# Shaping a nanobody against an Acidovorax Fic protein

The target was the filamentation induced by cAMP protein, Fic, from an unclassified Acidovorax, and the sequence used may represent a single domain.

Target sequence: MTKRPSLSPAQRNALWRATVGQTPSKDPRTLQALHRKGLLQGIDHRPTDAGAAYFALPATGELPGARTT

Starting nanobody: QVQLVESGGGSVQPGGSLRLSCVVSGYTSSVALVGWFRQVPGKGLEWVSGIVIRVNKTYYADSVKGRFTISQDNAKNTVYLQMNSLKPEDTAMYYCAATTFTDPFGNFENYWGKGTQVTVSS

Co-folded model of the target and the binder:
């Protein structure tokens, strides 16, 4: 089951900027953390598959059919 | 609140094509991202493709690049997934999901449809 990885507010904001094609962050610690987590790639800091999926993933990792009616 | 309804699933032979639709309603102006996911029973949820609505930027999982195309028609509040060159391993329940931002600190909520079945078999 795939769930959203844990990110700080700074990491999350930087990842969103990368996702929309903007400069993700000037802070090398934020960039390094996102690369280490496998969410950014390359010298241009573009999203990986996992990075592009982040904002659509459920916070708890629950399957869509598991919620109560 | 945002509601999503998927359609367009069905059965096809390997090499065939299907187009899935995801109709988005409710507070659609708050929707930043729409994505497609799929799930095989007993397996985890797999991300397939996503589109950033405002800038029309598209993303694909490596397993579907070159075969699947995500697109949008904003006049109809609809996101499409064109699936070509389908393989048996593409068999799954396909879900669309919408992401909205709920505050200035980048918090967001996810909304999911009920899914549409795609079956690729001889």
């Amino acid at each position: 089951m795939t769930k959203r990885p844990s990110l700080s507010p700074a990491q999350r904001n930087a990842l969103w900027r990368a996702t929309v094609g903007q400069t993700p962050s000037k802070d090398p610690r934020t960039l390094q953390a996102l690369h280490r987590k496998g969410l950014l790639q390359g010298i241009d800091h573009r999203p990986t598959d996992a990075g592009a999926a982040y904002f659509a993933l459920p916070a708890t990792g629950e399957l869509p059919g598991a919620r109560t009616t | 609140q945002v509601q999503l309804v998927e359609s367009g699933g069905g059965s096809v032979q390997p090499g065939g094509s299907l187009r899935l639709s995801c109709v988005v309603s409710g507070y659609t102006s708050s929707v930043a991202l729409v994505g497609w996911f799929r799930q095989v029973p007993g397996k985890g949820l797999e991300w397939v493709s996503g589109i950033v609505i405002r800038v029309n930027k598209t993303y694909y999982a490596d397993s579907v690049k070159g075969r699947f195309t995500i697109s949008q028609d904003n006049a109809k509040n609809t996101v499409y997934l064109q699936m070509n060159s389908l393989k048996p391993e593409d068999t799954a329940m396909y879900y669309c999901a919408a992401t909205t931002f709920t505050d200035p600190f980048g918090n967001f909520e996810n909304y999911w449809g009920k899914g549409t079945q795609v079956t690729v078999s001889s």

The site comprised two largely helical stretches of the target, one bearing Arg12, Trp16 and Thr19 and the other running from Asp49 through Phe55 to Ala56, together with neighboring loops. The nanobody met it with all three CDRs and part of its framework. Residues are numbered sequentially along each chain, without an antibody numbering scheme.

All structures and binding effects described here were computed, and none was measured. Each variant was made from, and compared with, the current lead, meaning the best design up to that point.

## 1. Leu33Met

Leu33 in CDR1, which rested against target Phe55 and Ala56, was changed to methionine. Predicted binding was essentially unchanged, and the starting design remained the lead. Methionine only grazed target Ala52 and Phe55, suggesting that a more flexible nonpolar chain found nothing extra to grip.

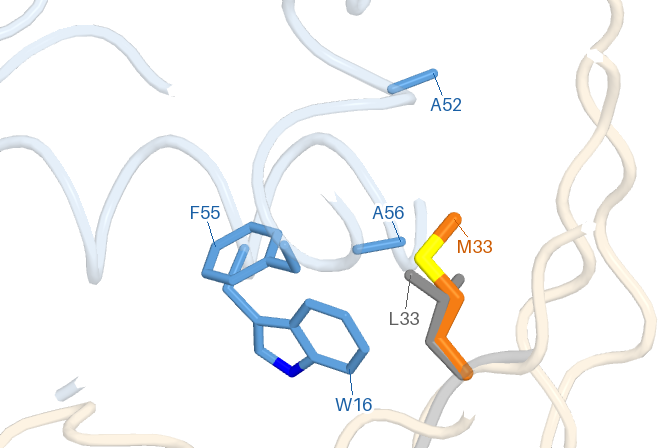
Leu33Met, with the old side chain in gray, the new one in orange, and target Trp16, Ala52, Phe55 and Ala56 in blue. In every panel, a dashed line is a polar contact in that particular model; some don't hold up in repeat predictions, and the text doesn't count them.

## 2. Phe108Tyr

Phe108 in CDR3 sat among target Arg4, Arg12, Tyr54 and Phe55, and mutation to tyrosine added a hydroxyl to its ring. This reduced predicted binding, so phenylalanine stayed. The variant could not be placed reliably on the target. Burying a hydroxyl without a partner may have been costly, but there were no trustworthy contacts to confirm it.

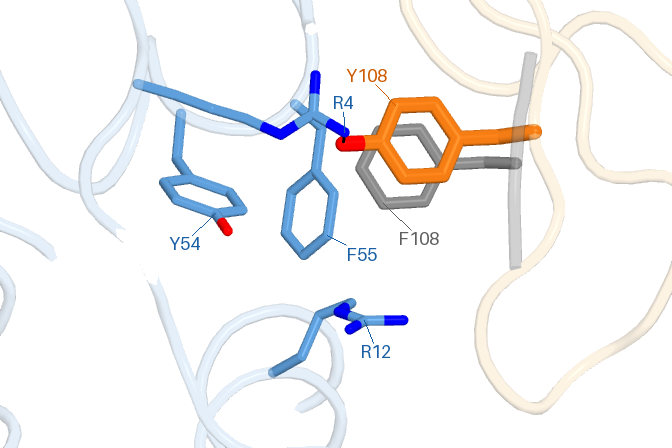
Phe108Tyr beside target Arg4, Arg12, Tyr54 and Phe55.

## 3. Phe108Asn

The same CDR3 phenylalanine, with its arginine and aromatic neighbors on the target, was replaced by asparagine. Predicted binding was reduced, and the mutation was dropped. No dependable bound arrangement emerged, though a small polar amide would plausibly be a poor substitute for a broad ring.

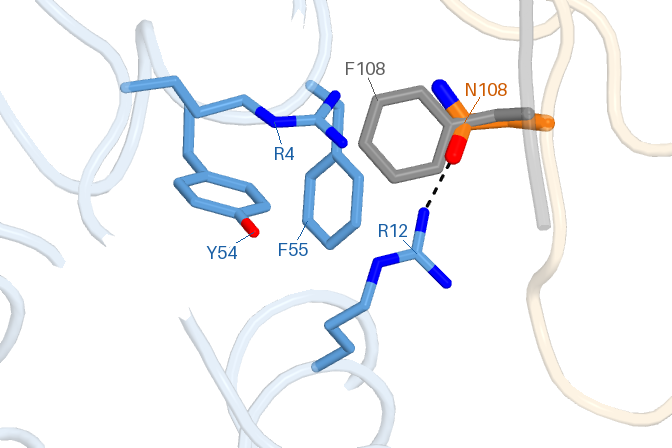
Phe108Asn with target Arg4, Arg12, Tyr54 and Phe55.

## 4. Lys57Leu

In CDR2, Lys57 lay against target Val20 and Gly21 and was exchanged for leucine. The variant matched the current lead closely in predicted binding and was not adopted. Leucine still touched target Val20, so the lysine's charge apparently contributed little here.

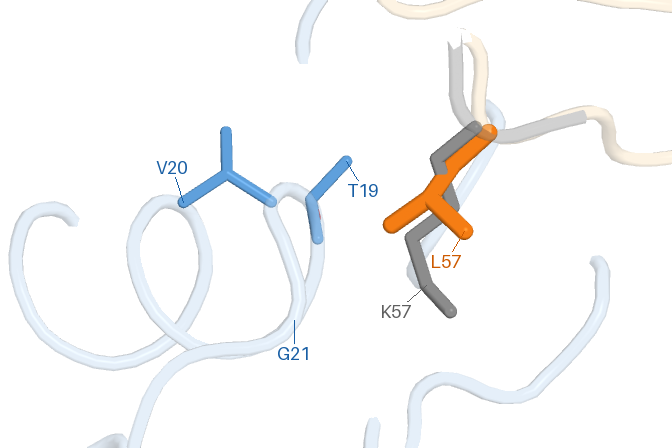
Lys57Leu near target Thr19, Val20 and Gly21.

## 5. Thr99Val

Thr99 in CDR3 touched target Phe55 and hydrogen-bonded to its backbone. Valine preserved the branched shape while swapping the hydroxyl for a methyl group. Predicted binding improved, and this variant became the current lead.

Val99 gave up the hydrogen bond but contacted both target Phe55 and Ala56. Elsewhere, binder Leu45 reached target Pro58, binder Val52 reached target Thr19, and binder Asn110 traded a hydrogen bond to target Arg4 for one to the backbone of target Leu57. A nonpolar group probably suited this patch better, although the surrounding adjustments may have contributed.

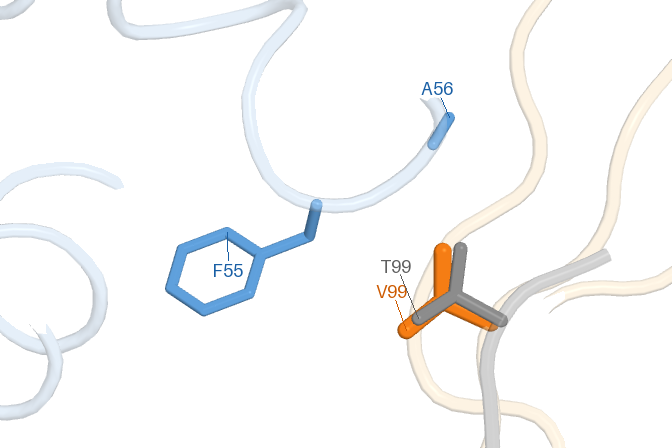
Thr99Val beside target Phe55 and Ala56.

## 6. Phe101Asp

Phe101 in CDR3 bridged target Trp16 and Phe55, and this variant put aspartate in its place. Predicted binding was greatly reduced, and the lead kept its phenylalanine. The modelling gave no reliable complex. The likely cause was the loss of ring packing, compounded by bringing a charge against a hydrophobic surface.

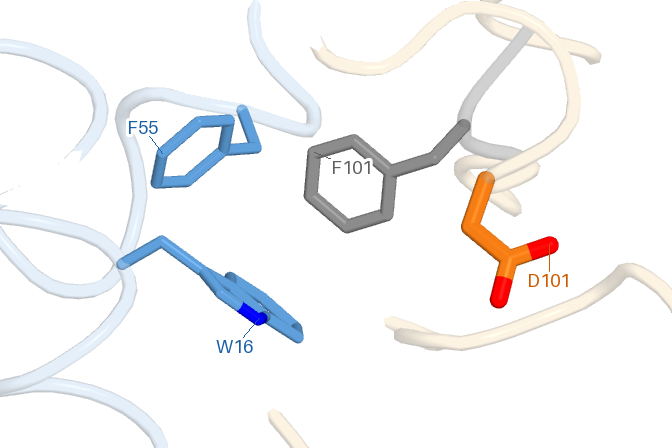
Phe101Asp, superimposed on the earlier design's pose, with target Trp16 and Phe55.

## 7. Phe108Trp

Binder Phe108, still nestled among target Arg4, Arg12, Tyr54 and Phe55, became tryptophan. The mutation improved predicted binding and was carried forward alongside Val99.

Trp108 retained those neighbors and added a hydrogen bond to the backbone of target Phe55. Binder Val52 also picked up target Val20, while binder Asn107 lost a hydrogen bond to target Arg12. The indole seemed to offer what tyrosine and asparagine had not: a wider aromatic face combined with a well-placed donor.

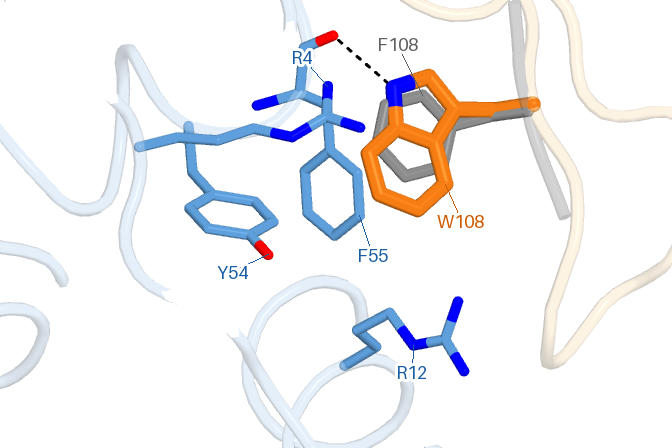
Phe108Trp among target Arg4, Arg12, Tyr54 and Phe55.

## 8. Tyr59Ala

Tyr59 in CDR2 hydrogen-bonded to the backbone of target Thr19 and lay against that residue and target Pro47 and Ala52. With alanine there, predicted binding was sharply reduced, and the variant was set aside.

Ala59 made only glancing contact with target Ala52. Binder Lys57 took over a backbone hydrogen bond to target Thr19 and touched target Thr19 and Val20, but other binder residues lost contacts with target Trp16 and Leu63. A substitute hydrogen bond apparently could not make up for the missing ring.

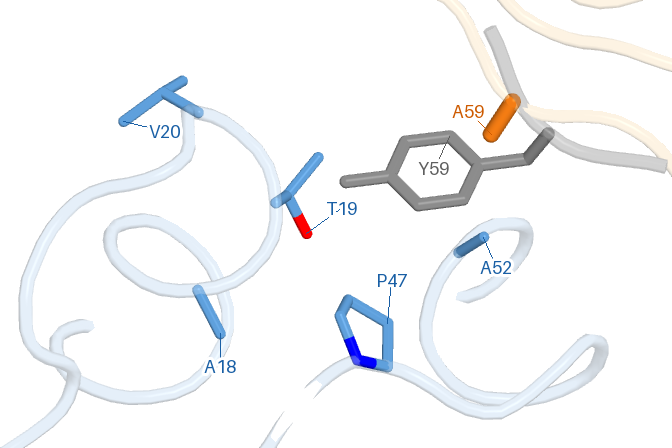
Tyr59Ala with target Thr19, Val20, Pro47 and Ala52.

## 9. Asn110Gln

Asn110 in CDR3, hydrogen-bonded to the backbone of target Phe55, was lengthened to glutamine. There was no appreciable change in predicted binding, so asparagine stayed. Gln110 bonded to the backbone at both target Phe55 and Leu57, which suggested that the longer amide fitted but brought no net benefit.

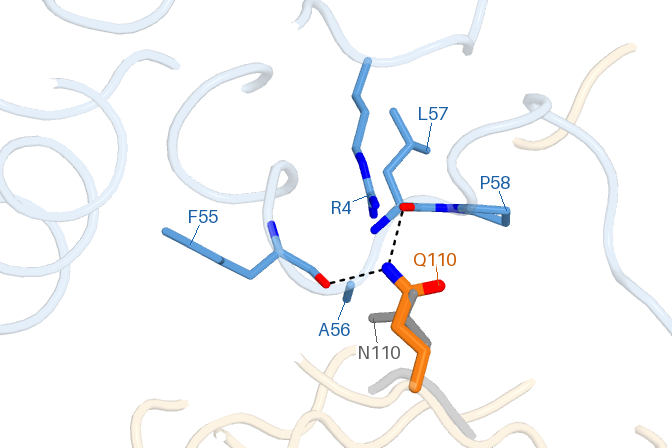
Asn110Gln near target Arg4, Phe55, Ala56 and Leu57.

## 10. Asn110Lys

Lysine was next tried in place of binder Asn110, the partner of the target Phe55 backbone. The result was a large reduction in predicted binding, and the current lead stood. The variant's position on the target was too uncertain to read contacts from. Since glutamine had been tolerated, the positive charge was a reasonable suspect, particularly with target Arg4 nearby.

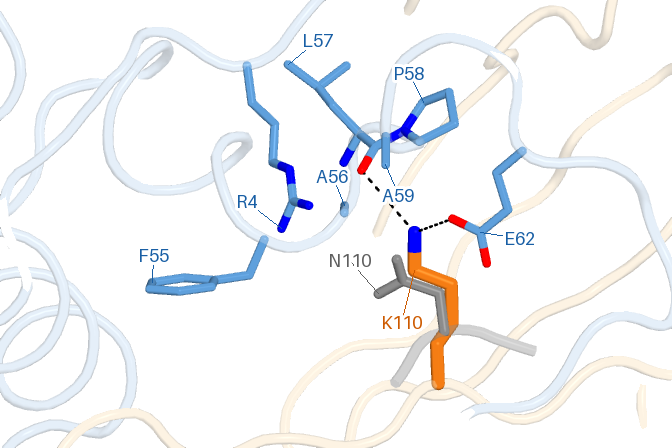
Asn110Lys with target Arg4, Phe55, Leu57 and Glu62.

## 11. Leu33Tyr

In the current lead, Leu33 of CDR1 leaned on target Trp16. Replacing it with tyrosine improved predicted binding, and Tyr33 joined Val99 and Trp108 in the new lead.

The tyrosine spanned target Trp16 and Ala56 and hydrogen-bonded to the backbone of target Ala52. Binder Trp112 also gained a hydrogen bond to the backbone of target Ala56. Unlike methionine, a rigid ring with a polar tip seemed able to engage both helical stretches at once.

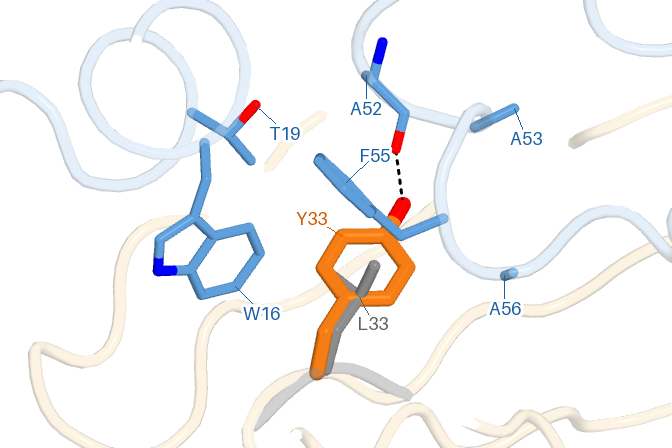
Leu33Tyr beside target Trp16, Ala52, Phe55 and Ala56.

## 12. Trp108Val

Binder Trp108, which contacted target Arg4, Arg12, Tyr54 and Phe55 and bonded to the backbone of the last, was mutated to valine. Predicted binding was reduced, and tryptophan was retained. Val108 reached only target Phe55 and made no hydrogen bond. Hydrophobicity alone therefore appeared insufficient at a position with so much surface to cover.

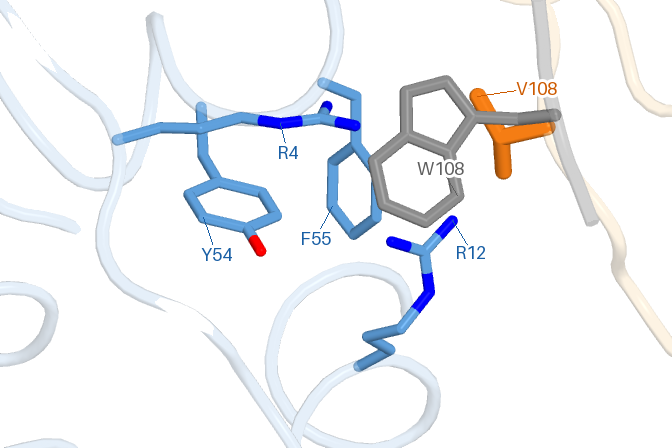
Trp108Val with target Arg4, Arg12, Tyr54 and Phe55.

## 13. Val52Gln

Val52 in CDR2 sat against target Trp16 and Thr19 and was changed to glutamine. This greatly reduced predicted binding, and the mutation was discarded.

Gln52 still touched target Thr19 and bonded to its backbone, but neither it nor binder Tyr33 now contacted target Trp16. Binder Tyr59 also lost its packing against target Thr19, and binder Lys57 left target Gly21. New contacts, from binder Pro104 to target Trp16 and binder Tyr33 to target Ala52, did not compensate. The longer polar chain probably unsettled a closely fitted cluster.

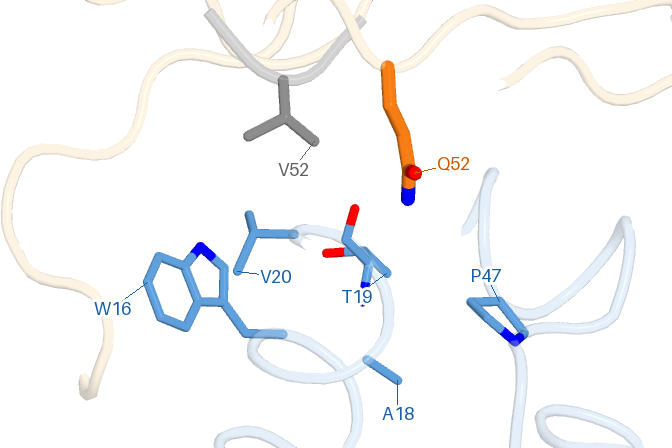
Val52Gln near target Trp16, Thr19, Val20 and Pro47.

## 14. Asn110Val

By now, binder Asn110 touched target Ala56 and bonded to the backbone of target Phe55 and Leu57. Substituting valine left predicted binding about the same, and the lead was kept.

Val110 preserved the contact with target Ala56 without those hydrogen bonds. Binder Trp112 also lost its bond to target Ala56, and binder Phe105 parted from target Asn13. The contacts did not explain why this cost so little, though hydrogen bonds often do little more than repay the cost of shedding water.

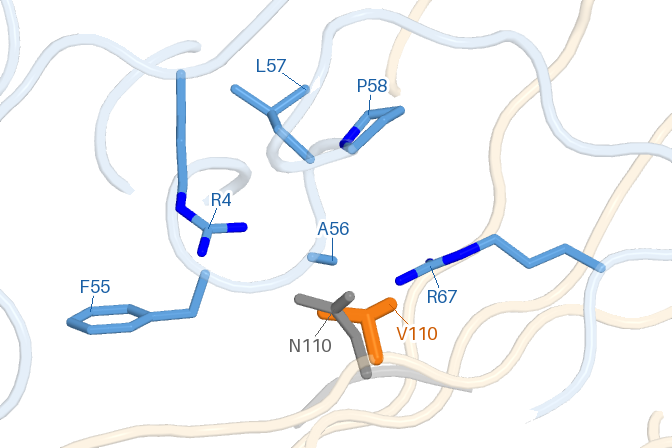
Asn110Val beside target Phe55, Ala56, Leu57 and Pro58.

## 15. Phe105Met

Phe105 in CDR3, which rested on target Asn13, was replaced by methionine. Predicted binding was effectively unchanged, and the mutation was not carried forward. Methionine made the same contact, implying that this spot did not require an aromatic ring.

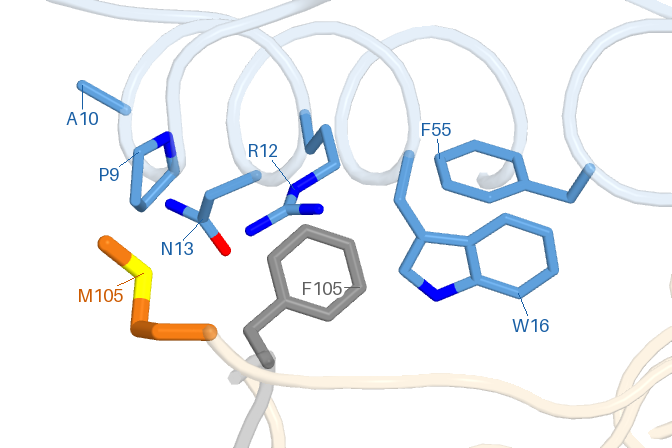
Phe105Met with target Pro9, Arg12, Asn13 and Trp16.

## 16. Phe101Val

Binder Phe101, lying across target Trp16 and Phe55, was changed to valine. The variant showed reduced predicted binding and did not replace the lead. Val101 kept target Trp16 but lost target Phe55, and binder Val52 also slipped off target Trp16. Together with the aspartate result, this suggested a need for both nonpolar character and enough reach to span the two rings.

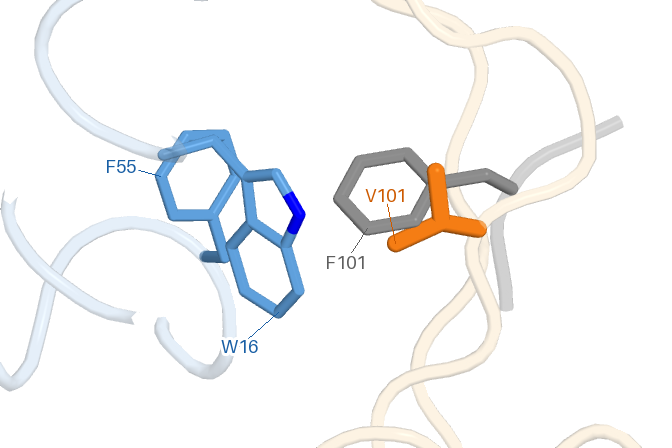
Phe101Val beside target Trp16 and Phe55.

## 17. Tyr59Asp

Aspartate replaced binder Tyr59, which lay against target Thr19, Pro47 and Ala52 and bonded to the backbone of the first. Predicted binding was greatly reduced, so tyrosine stayed.

Asp59 scarcely reached target Ala52, and binder Val52 lost target Trp16. Binder Lys57 again bonded to the backbone of target Thr19 and touched target Val20, without rescuing the variant. Because alanine had fared similarly, the missing ring was a simpler explanation than the added charge.

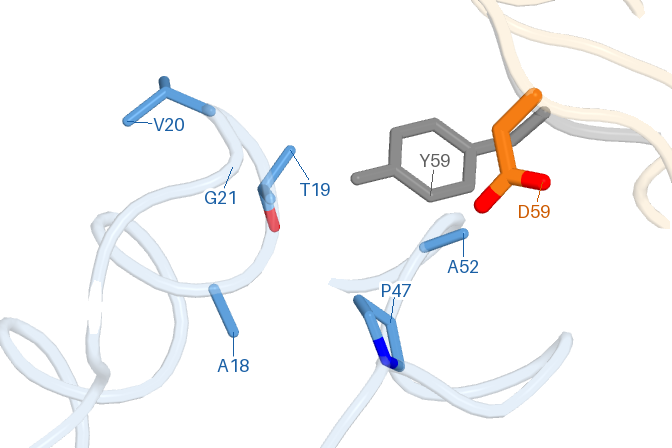
Tyr59Asp with target Thr19, Val20, Pro47 and Ala52.

## The final design and what the target favored

The best design was variant 11, carrying Leu33Tyr, Thr99Val and Phe108Trp. Its predicted binding was greatly improved over the start, and its interface was modelled with moderate confidence.

Final nanobody: QVQLVESGGGSVQPGGSLRLSCVVSGYTSSVAYVGWFRQVPGKGLEWVSGIVIRVNKTYYADSVKGRFTISQDNAKNTVYLQMNSLKPEDTAMYYCAAVTFTDPFGNWENYWGKGTQVTVSS

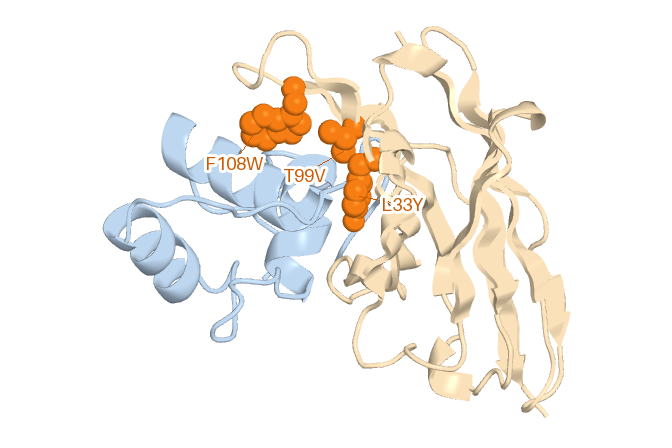
The final complex, with the target in pale blue, the binder in pale orange, and side chains that differ from the start as orange spheres.

The predictions favored a binder that covered target Trp16, Phe55 and Ala56 with aromatic and compact nonpolar side chains. On the binder, that meant phenylalanine at 101 to bridge the target's rings, and valine at 52 and 99. They also favored rings that combined packing with a hydrogen bond to the target backbone: binder Tyr33 to target Ala52, binder Tyr59 to target Thr19, and binder Trp108 to target Phe55. Framework residues including Phe37, Leu45, Trp47 and Trp112 extended the modelled interface, but were never varied.

Binder positions 57 and 105 each tolerated the substitution tried, and 110 accepted neutral glutamine or valine. The predictions argued against shrinking the rings at binder positions 59, 101 and 108, and against tyrosine at 108, glutamine at 52 or lysine at 110. An added hydrogen bond accompanied better predicted binding only where it came with a larger ring that preserved the surrounding packing.